# Minibinder variants against a bacterial SMI1/KNR4 family protein

The target is a bacterial SMI1/KNR4 family protein: MMEIQLLIDKIKKLPNCLVHPPAGFPDVEKEHTLPSDLNEFYNICGGIDFYIDCDYAIKIVSPQEFVLANPVIIGERAEYDISSNWYIIGDDINGDYITIDLDKSRLGLCYISFWDTHGVAGSCPIIATSFTELLEQLMLNKGQYWYWLHDDFISLGDAYDE

The starting minibinder is: GMEEITRKGEEIAKELKRKYPLREAYDIALATLLAAAAPLNKMKKELLPKLGDPEVKEEYYRRRAQLKGKVRVWLLAYLRLKKALQ

Predicted structure:
Amino acid sequence: MMEIQLLIDKIKKLPNCLVHPPAGFPDVEKEHTLPSDLNEFYNICGGIDFYIDCDYAIKIVSPQEFVLANPVIIGERAEYDISSNWYIIGDDINGDYITIDLDKSRLGLCYISFWDTHGVAGSCPIIATSFTELLEQLMLNKGQYWYWLHDDFISLGDAYDE
Amino acid sequence: GMEEITRKGEEIAKELKRKYPLREAYDIALATLLAAAAPLNKMKKELLPKLGDPEVKEEYYRRRAQLKGKVRVWLLAYLRLKKALQ
Repeated sequence: MMEIQLLIDKIKKLPNCLVHPPAGFPDVEKEHTLPSDLNEFYNICGGIDFYIDCDYAIKIVSPQEFVLANPVIIGERAEYDISSNWYIIGDDINGDYITIDLDKSRLGLCYISFWDTHGVAGSCPIIATSFTELLEQLMLNKGQYWYWLHDDFISLGDAYDE
Repeated sequence: GMEEITRKGEEIAKELKRKYPLREAYDIALATLLAAAAPLNKMKKELLPKLGDPEVKEEYYRRRAQLKGKVRVWLLAYLRLKKALQ
């Protein structure tokens, strides 16, 4: 998509951000398909390390690290839970993750999946409604205190909202 | 380790299922998990915005590590009861 390419071009110009070369595509479950913007992203690059030297640095994972969240976070598939459709997309390298939903009805929603709150209703806020939005917000946040925790962040709801 | 945390969570879930109807056991596990996580949530509000100070950063991650074991045990107990409600 032209929008994803434009964002990646902007990020390449930033100091302390590293855009990795293309490294193939993730293997996803048979029932899942990458959102088109994420597919285009991995066509162009193999992940991004945002603001490497900052205390709030986050990376967008490589295609090989883009795996189901539950085996990584809780050690099992948890097929009975909606989190079974979530994949790791972001990593703060301190044990906290950003996940992206590949369920068809929620495709591309991005959640906070902190190691202590992953899978708990009310504790997995939606922080972006698409991968493109996530990528743009991380770039604009400039390595500061994570944008979804700012006082002016307008809630998008929780992954488990009923 | 994670293997021990998983075993403890399973034991708690089994004990709760023995003592209570399944729905009530689920509710108890959720409430206990949220109570165990409450100090961590307070720390996130107070310390997480201040990680630029190295002393705060060390304190945040040290305290987080101290709380993770208990929170993870109750998370796994909660998830086992959630599975049983299927």

Every structure and outcome here comes from a computer prediction of the complex, not from measurement.

## L51->I/V71->D

With the starting design as our reference, L51->I/V71->D is predicted to bind far worse. In the reference, binder loop residue L51 rests against target D55 and Y56, and V71 in helix 3 meets target D116. The variant cannot be placed reliably, so its contacts are unknown. An aspartate beside target D116 may be repelled, but we cannot separate the two changes.

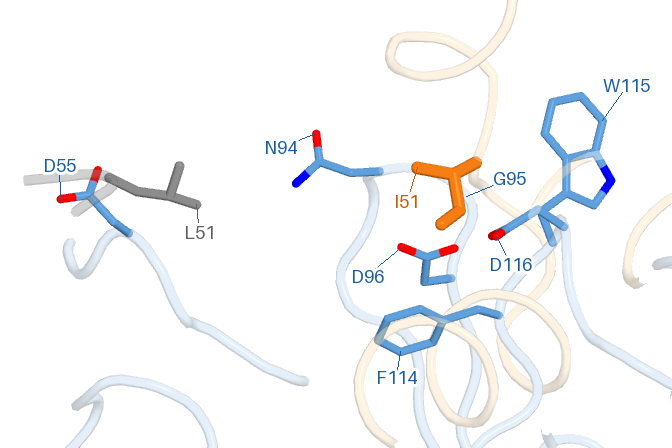
L51->I is overlaid on the reference pose near target D55, N94 and D96, with the old side chain gray, the new one orange and target residues blue. In every panel, a dashed line is a polar contact in that particular model; the text follows the consensus of the predictions, so the two can differ.

## K57->F/L75->A

Predicted binding is essentially unchanged by K57->F/L75->A, both in helix 3. Phenylalanine gives up a salt bridge to target D55 and only grazes target N94. Alanine loses the leucine's faint contacts, including those with target I74 and W115. Neither original side chain seems essential, and we keep the reference.

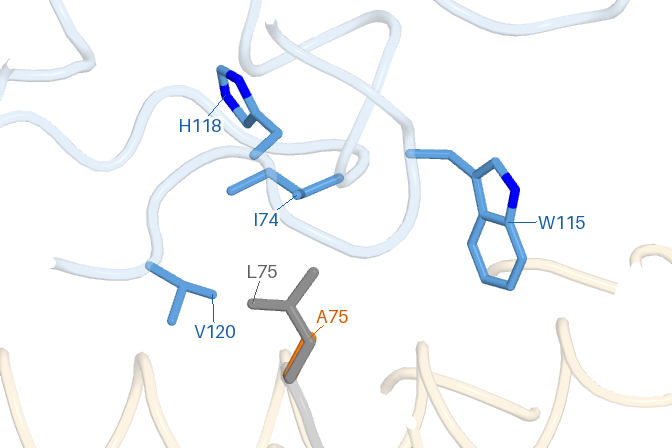
L75->A is shown with target I74, W115, H118 and V120.

## M2->A/K82->D

The pair M2->A/K82->D is expected to reduce affinity. Binder position 2, in helix 1, has no stable contact either way. In helix 3, K82 pairs with target D81 and hydrogen-bonds to the backbone of target G119, and aspartate does neither. Reversing a charge beside an acid is the likelier cause.

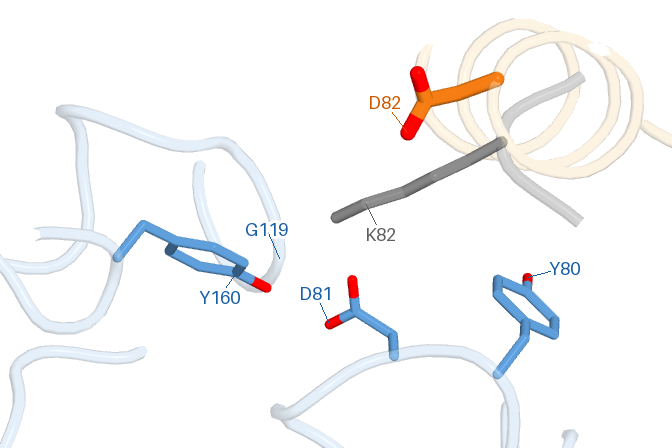
K82->D is shown with target Y80, D81 and G119.

## P49->V/V71->N

By the model, P49->V/V71->N is far less likely to bind. The binder's loop proline lies against target Y145 and makes a backbone hydrogen bond to target Y56, but the variant has no dependable pose to compare. Both polar replacements of binder V71 accompany large losses, which suggests a nonpolar preference, although neither comes alone.

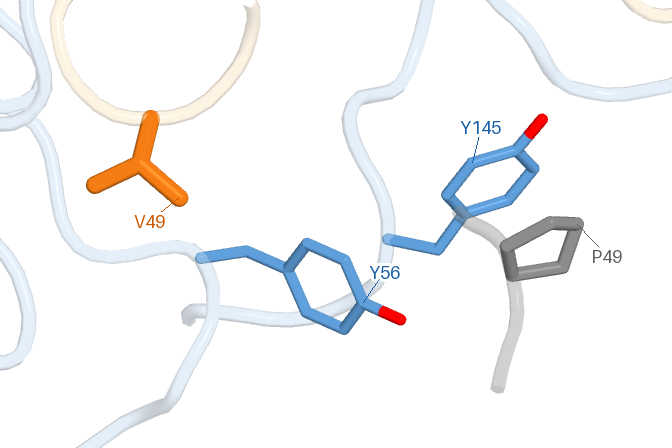
P49->V is overlaid on the reference pose beside target Y56 and Y145.

## M2->L/L79->A

With M2->L/L79->A, predicted binding stays about level. In helix 3, A79 loses the leucine's contact with target I74 but keeps its backbone hydrogen bond to target Y80. Binder L2 now reaches target G75, and binder L75 settles against target I74, perhaps compensating. The start remains our reference.

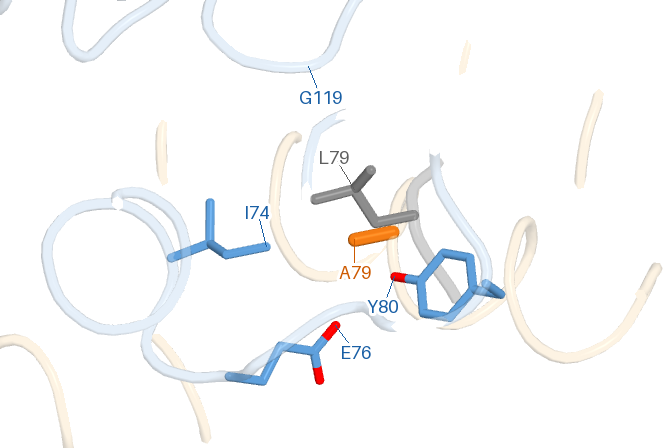
L79->A is shown with target I74, E76 and Y80.

## L48->R/G52->Y

The variant L48->R/G52->Y is predicted to bind better. At the end of helix 2, L48 leans on target Y145 and W146. Arginine keeps the backbone bond to target Y56, lies along target F114 and W146, and adds salt bridges to target D92 and D96. Loop position 52 only skims target D55 and Y56 either way, so the new charge pairs are the more plausible explanation. This becomes the reference.

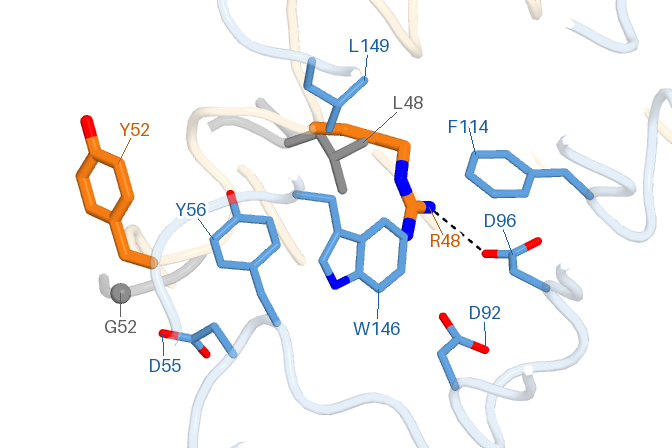
L48->R/G52->Y is shown with target D55, Y56, D92, D96, F114 and W146.

## Y52->G/K68->S

Predicted binding is improved by Y52->G/K68->S. The restored loop glycine stays on the fringe of the interface, and serine in helix 3 touches target W115 and D116, as lysine does. Binder R64 and R72 actually lose hydrogen bonds to the target backbone, so the contacts do not explain the gain. We carry both changes forward.

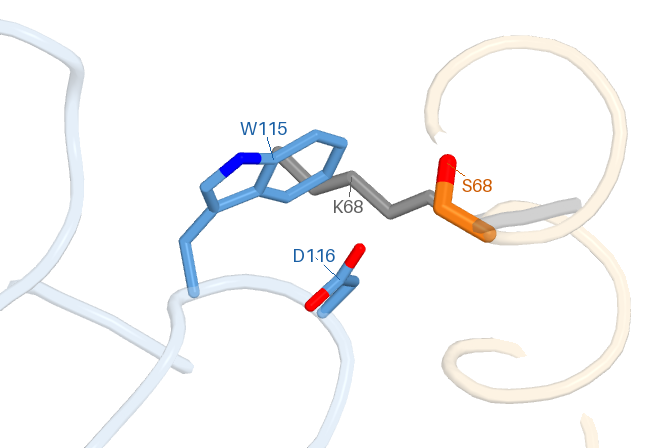
K68->S is shown with target W115 and D116.

## R64->G/S68->W

Together, R64->G/S68->W are predicted to diminish binding sharply. Glycine removes salt bridges to target D96 and D116 and may loosen helix 3. Tryptophan still meets target W115 and D116, but binder R72 no longer rests on target W115, nor binder K44 on target F114. Lost charge pairing and crowding could both contribute.

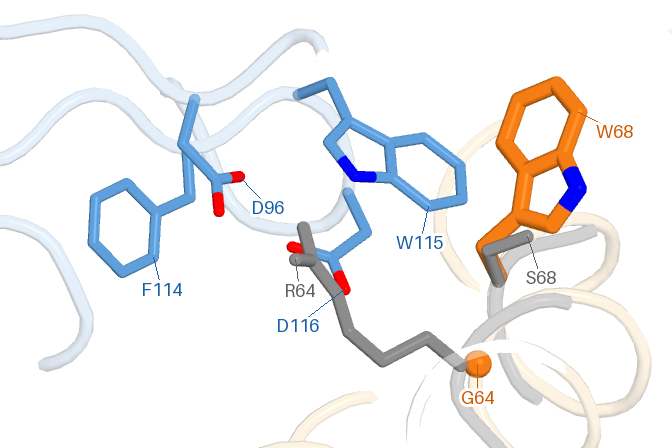
R64->G/S68->W is shown with target D96, F114, W115 and D116.

## P49->R/L76->K

The changes P49->R/L76->K are expected to enhance affinity. The loop arginine gives up proline's backbone bond to target Y56 but still touches target Y145. It also contacts target L149, hydrogen-bonds to that residue's backbone and pairs with target D151.

In helix 3, L76 only brushes target E76, whereas lysine forms a salt bridge with it and a hydrogen bond to the backbone of target I74. Each change brings a positive charge to an acid, so either or both may help. This is our new reference.

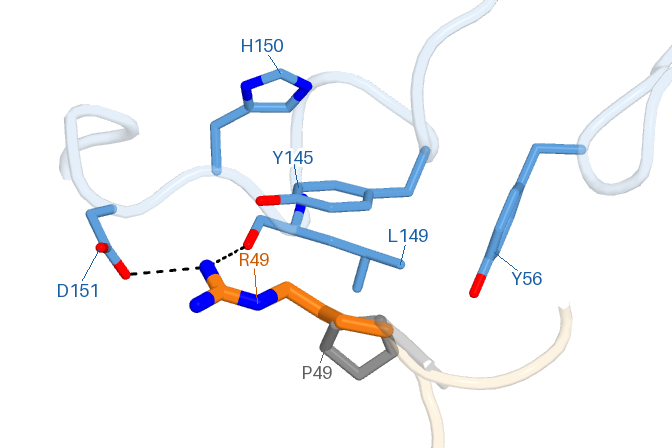
P49->R is shown with target Y56, Y145, L149 and D151.

## L40->H/K44->L

Predicted binding is reduced by L40->H/K44->L, both in helix 2. Histidine keeps the contacts with target D116 and T117 and adds a hydrogen bond to the former. Leucine at 44, however, loses the lysine's salt bridge to target D116, hydrogen bond to target T117 and contact with target F114. Those losses probably outweigh the new bond.

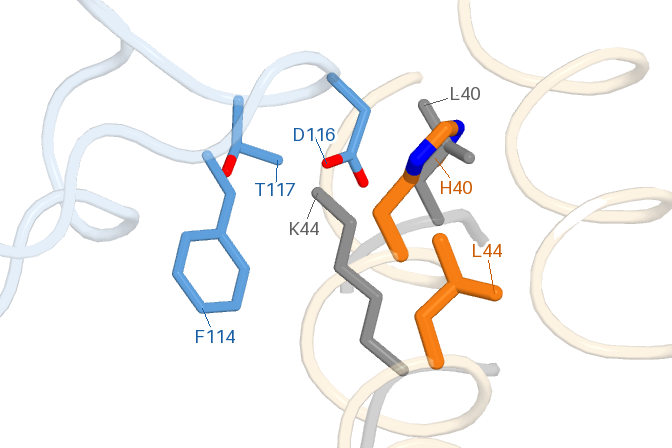
L40->H/K44->L is shown with target F114, D116 and T117.

## N41->S/V71->I

By the model, N41->S/V71->I is about as likely to bind as the reference, which we keep. Serine in helix 2 drops a hydrogen bond to target S123, while isoleucine sits against target T117 just as valine now does. That fits a nonpolar preference at binder position 71.

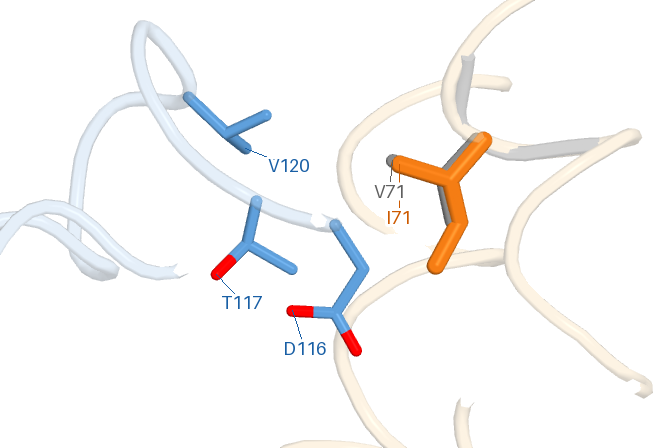
V71->I is shown with target D116, T117 and V120.

## G52->S/Y61->E

Expected affinity hardly moves with G52->S/Y61->E. The loop serine gains contact with target D55, while glutamate in helix 3 loses the tyrosine's contact with target N94. These effects may be small or may cancel, and neither change is retained.

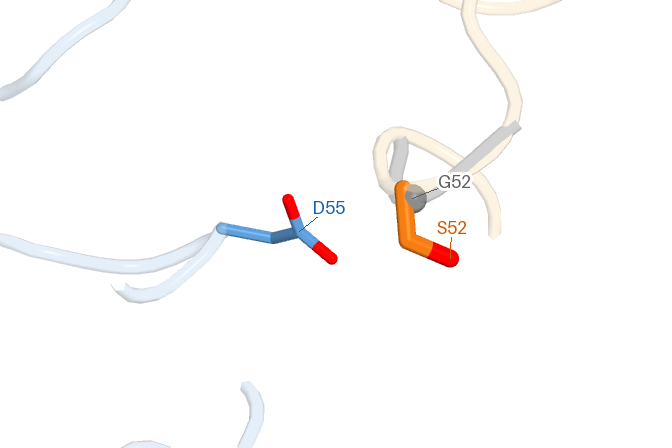
G52->S is shown with target D55.

## R48->L/L75->Y

The variant R48->L/L75->Y is predicted to bind about equally well, so the reference stands. By now, binder R48 no longer makes its earlier salt bridges, which may explain why leucine can substitute. Both residues touch target L149 and bond through the backbone to target Y56. Tyrosine at 75 adds contacts with target I74 and G119, without a net benefit for the pair.

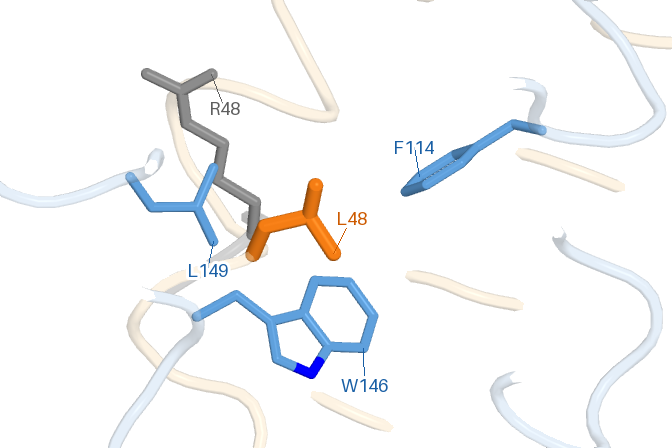
R48->L is shown with target F114, W146 and L149.

## K44->Q/R48->L

Predicted binding is effectively unchanged by K44->Q/R48->L, and we keep the reference. Glutamine loses the bonds to target D116 and T117 but, unlike leucine at 44, stays against target F114. Binder L48 meets target F114, W146 and L149, and binder S68 gains a hydrogen bond to target D116. These contacts may offset the missing charge.

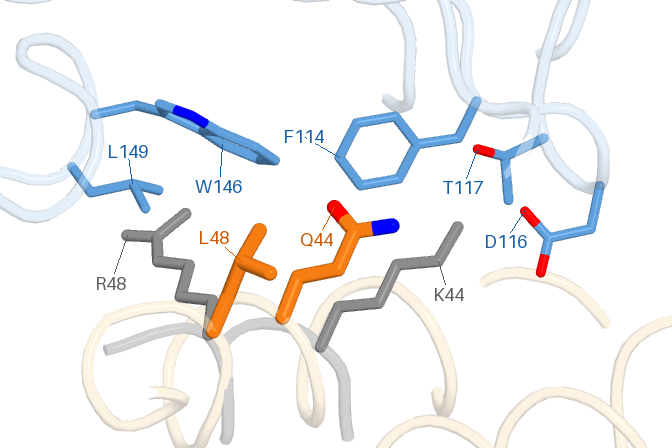
K44->Q/R48->L is shown with target F114, D116, T117, W146 and L149.

## K50->H/K82->Q

With K50->H/K82->Q, modelled affinity is much the same. Histidine preserves the loop's backbone bond to target Y56. Glutamine trades the salt bridge with target D81 for hydrogen bonds to its side chain and backbone, and also touches target Y80. A neutral donor thus seems to serve where aspartate does not. Neither change is kept.

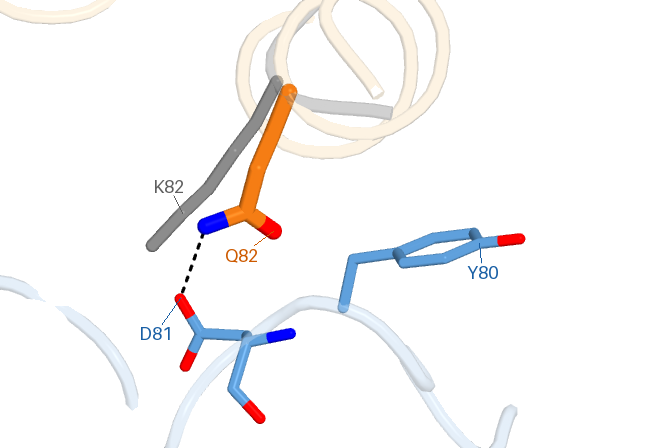
K82->Q is shown with target Y80 and D81.

## L48->R/P49->R/K68->S/L76->K

The best design overall carries L48->R/P49->R/K68->S/L76->K and is predicted to bind far better than the start.

Its sequence is: GMEEITRKGEEIAKELKRKYPLREAYDIALATLLAAAAPLNKMKKELRRKLGDPEVKEEYYRRRAQLSGKVRVWLKAYLRLKKALQ

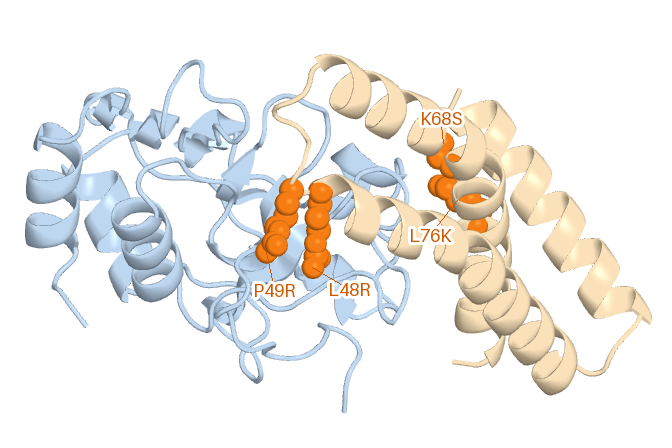
The whole complex shows the target in pale blue and the binder in pale orange, with side chains that differ from the start as orange spheres.

So what does this target want? Since the changes come in pairs, each preference is an inference. The predictions favor positive side chains facing its acids: binder R49 at target D151, binder R64 at target D96 and D116, and binder K76 at target E76. Binder positions 44 and 82 suit a long hydrogen-bond donor, either lysine or glutamine.

Among these polar contacts, the predictions favor valine or isoleucine at binder position 71 and a small residue such as serine at 68, beside target W115. The binder's backbone at 48, 50 and 51 holds target Y56, and position 48 accepts arginine or leucine once the other retained changes are present.

The predictions argue against aspartate at binder position 82, polar residues at 71, leucine at 44, and glycine at 64 combined with a bulky residue at 68.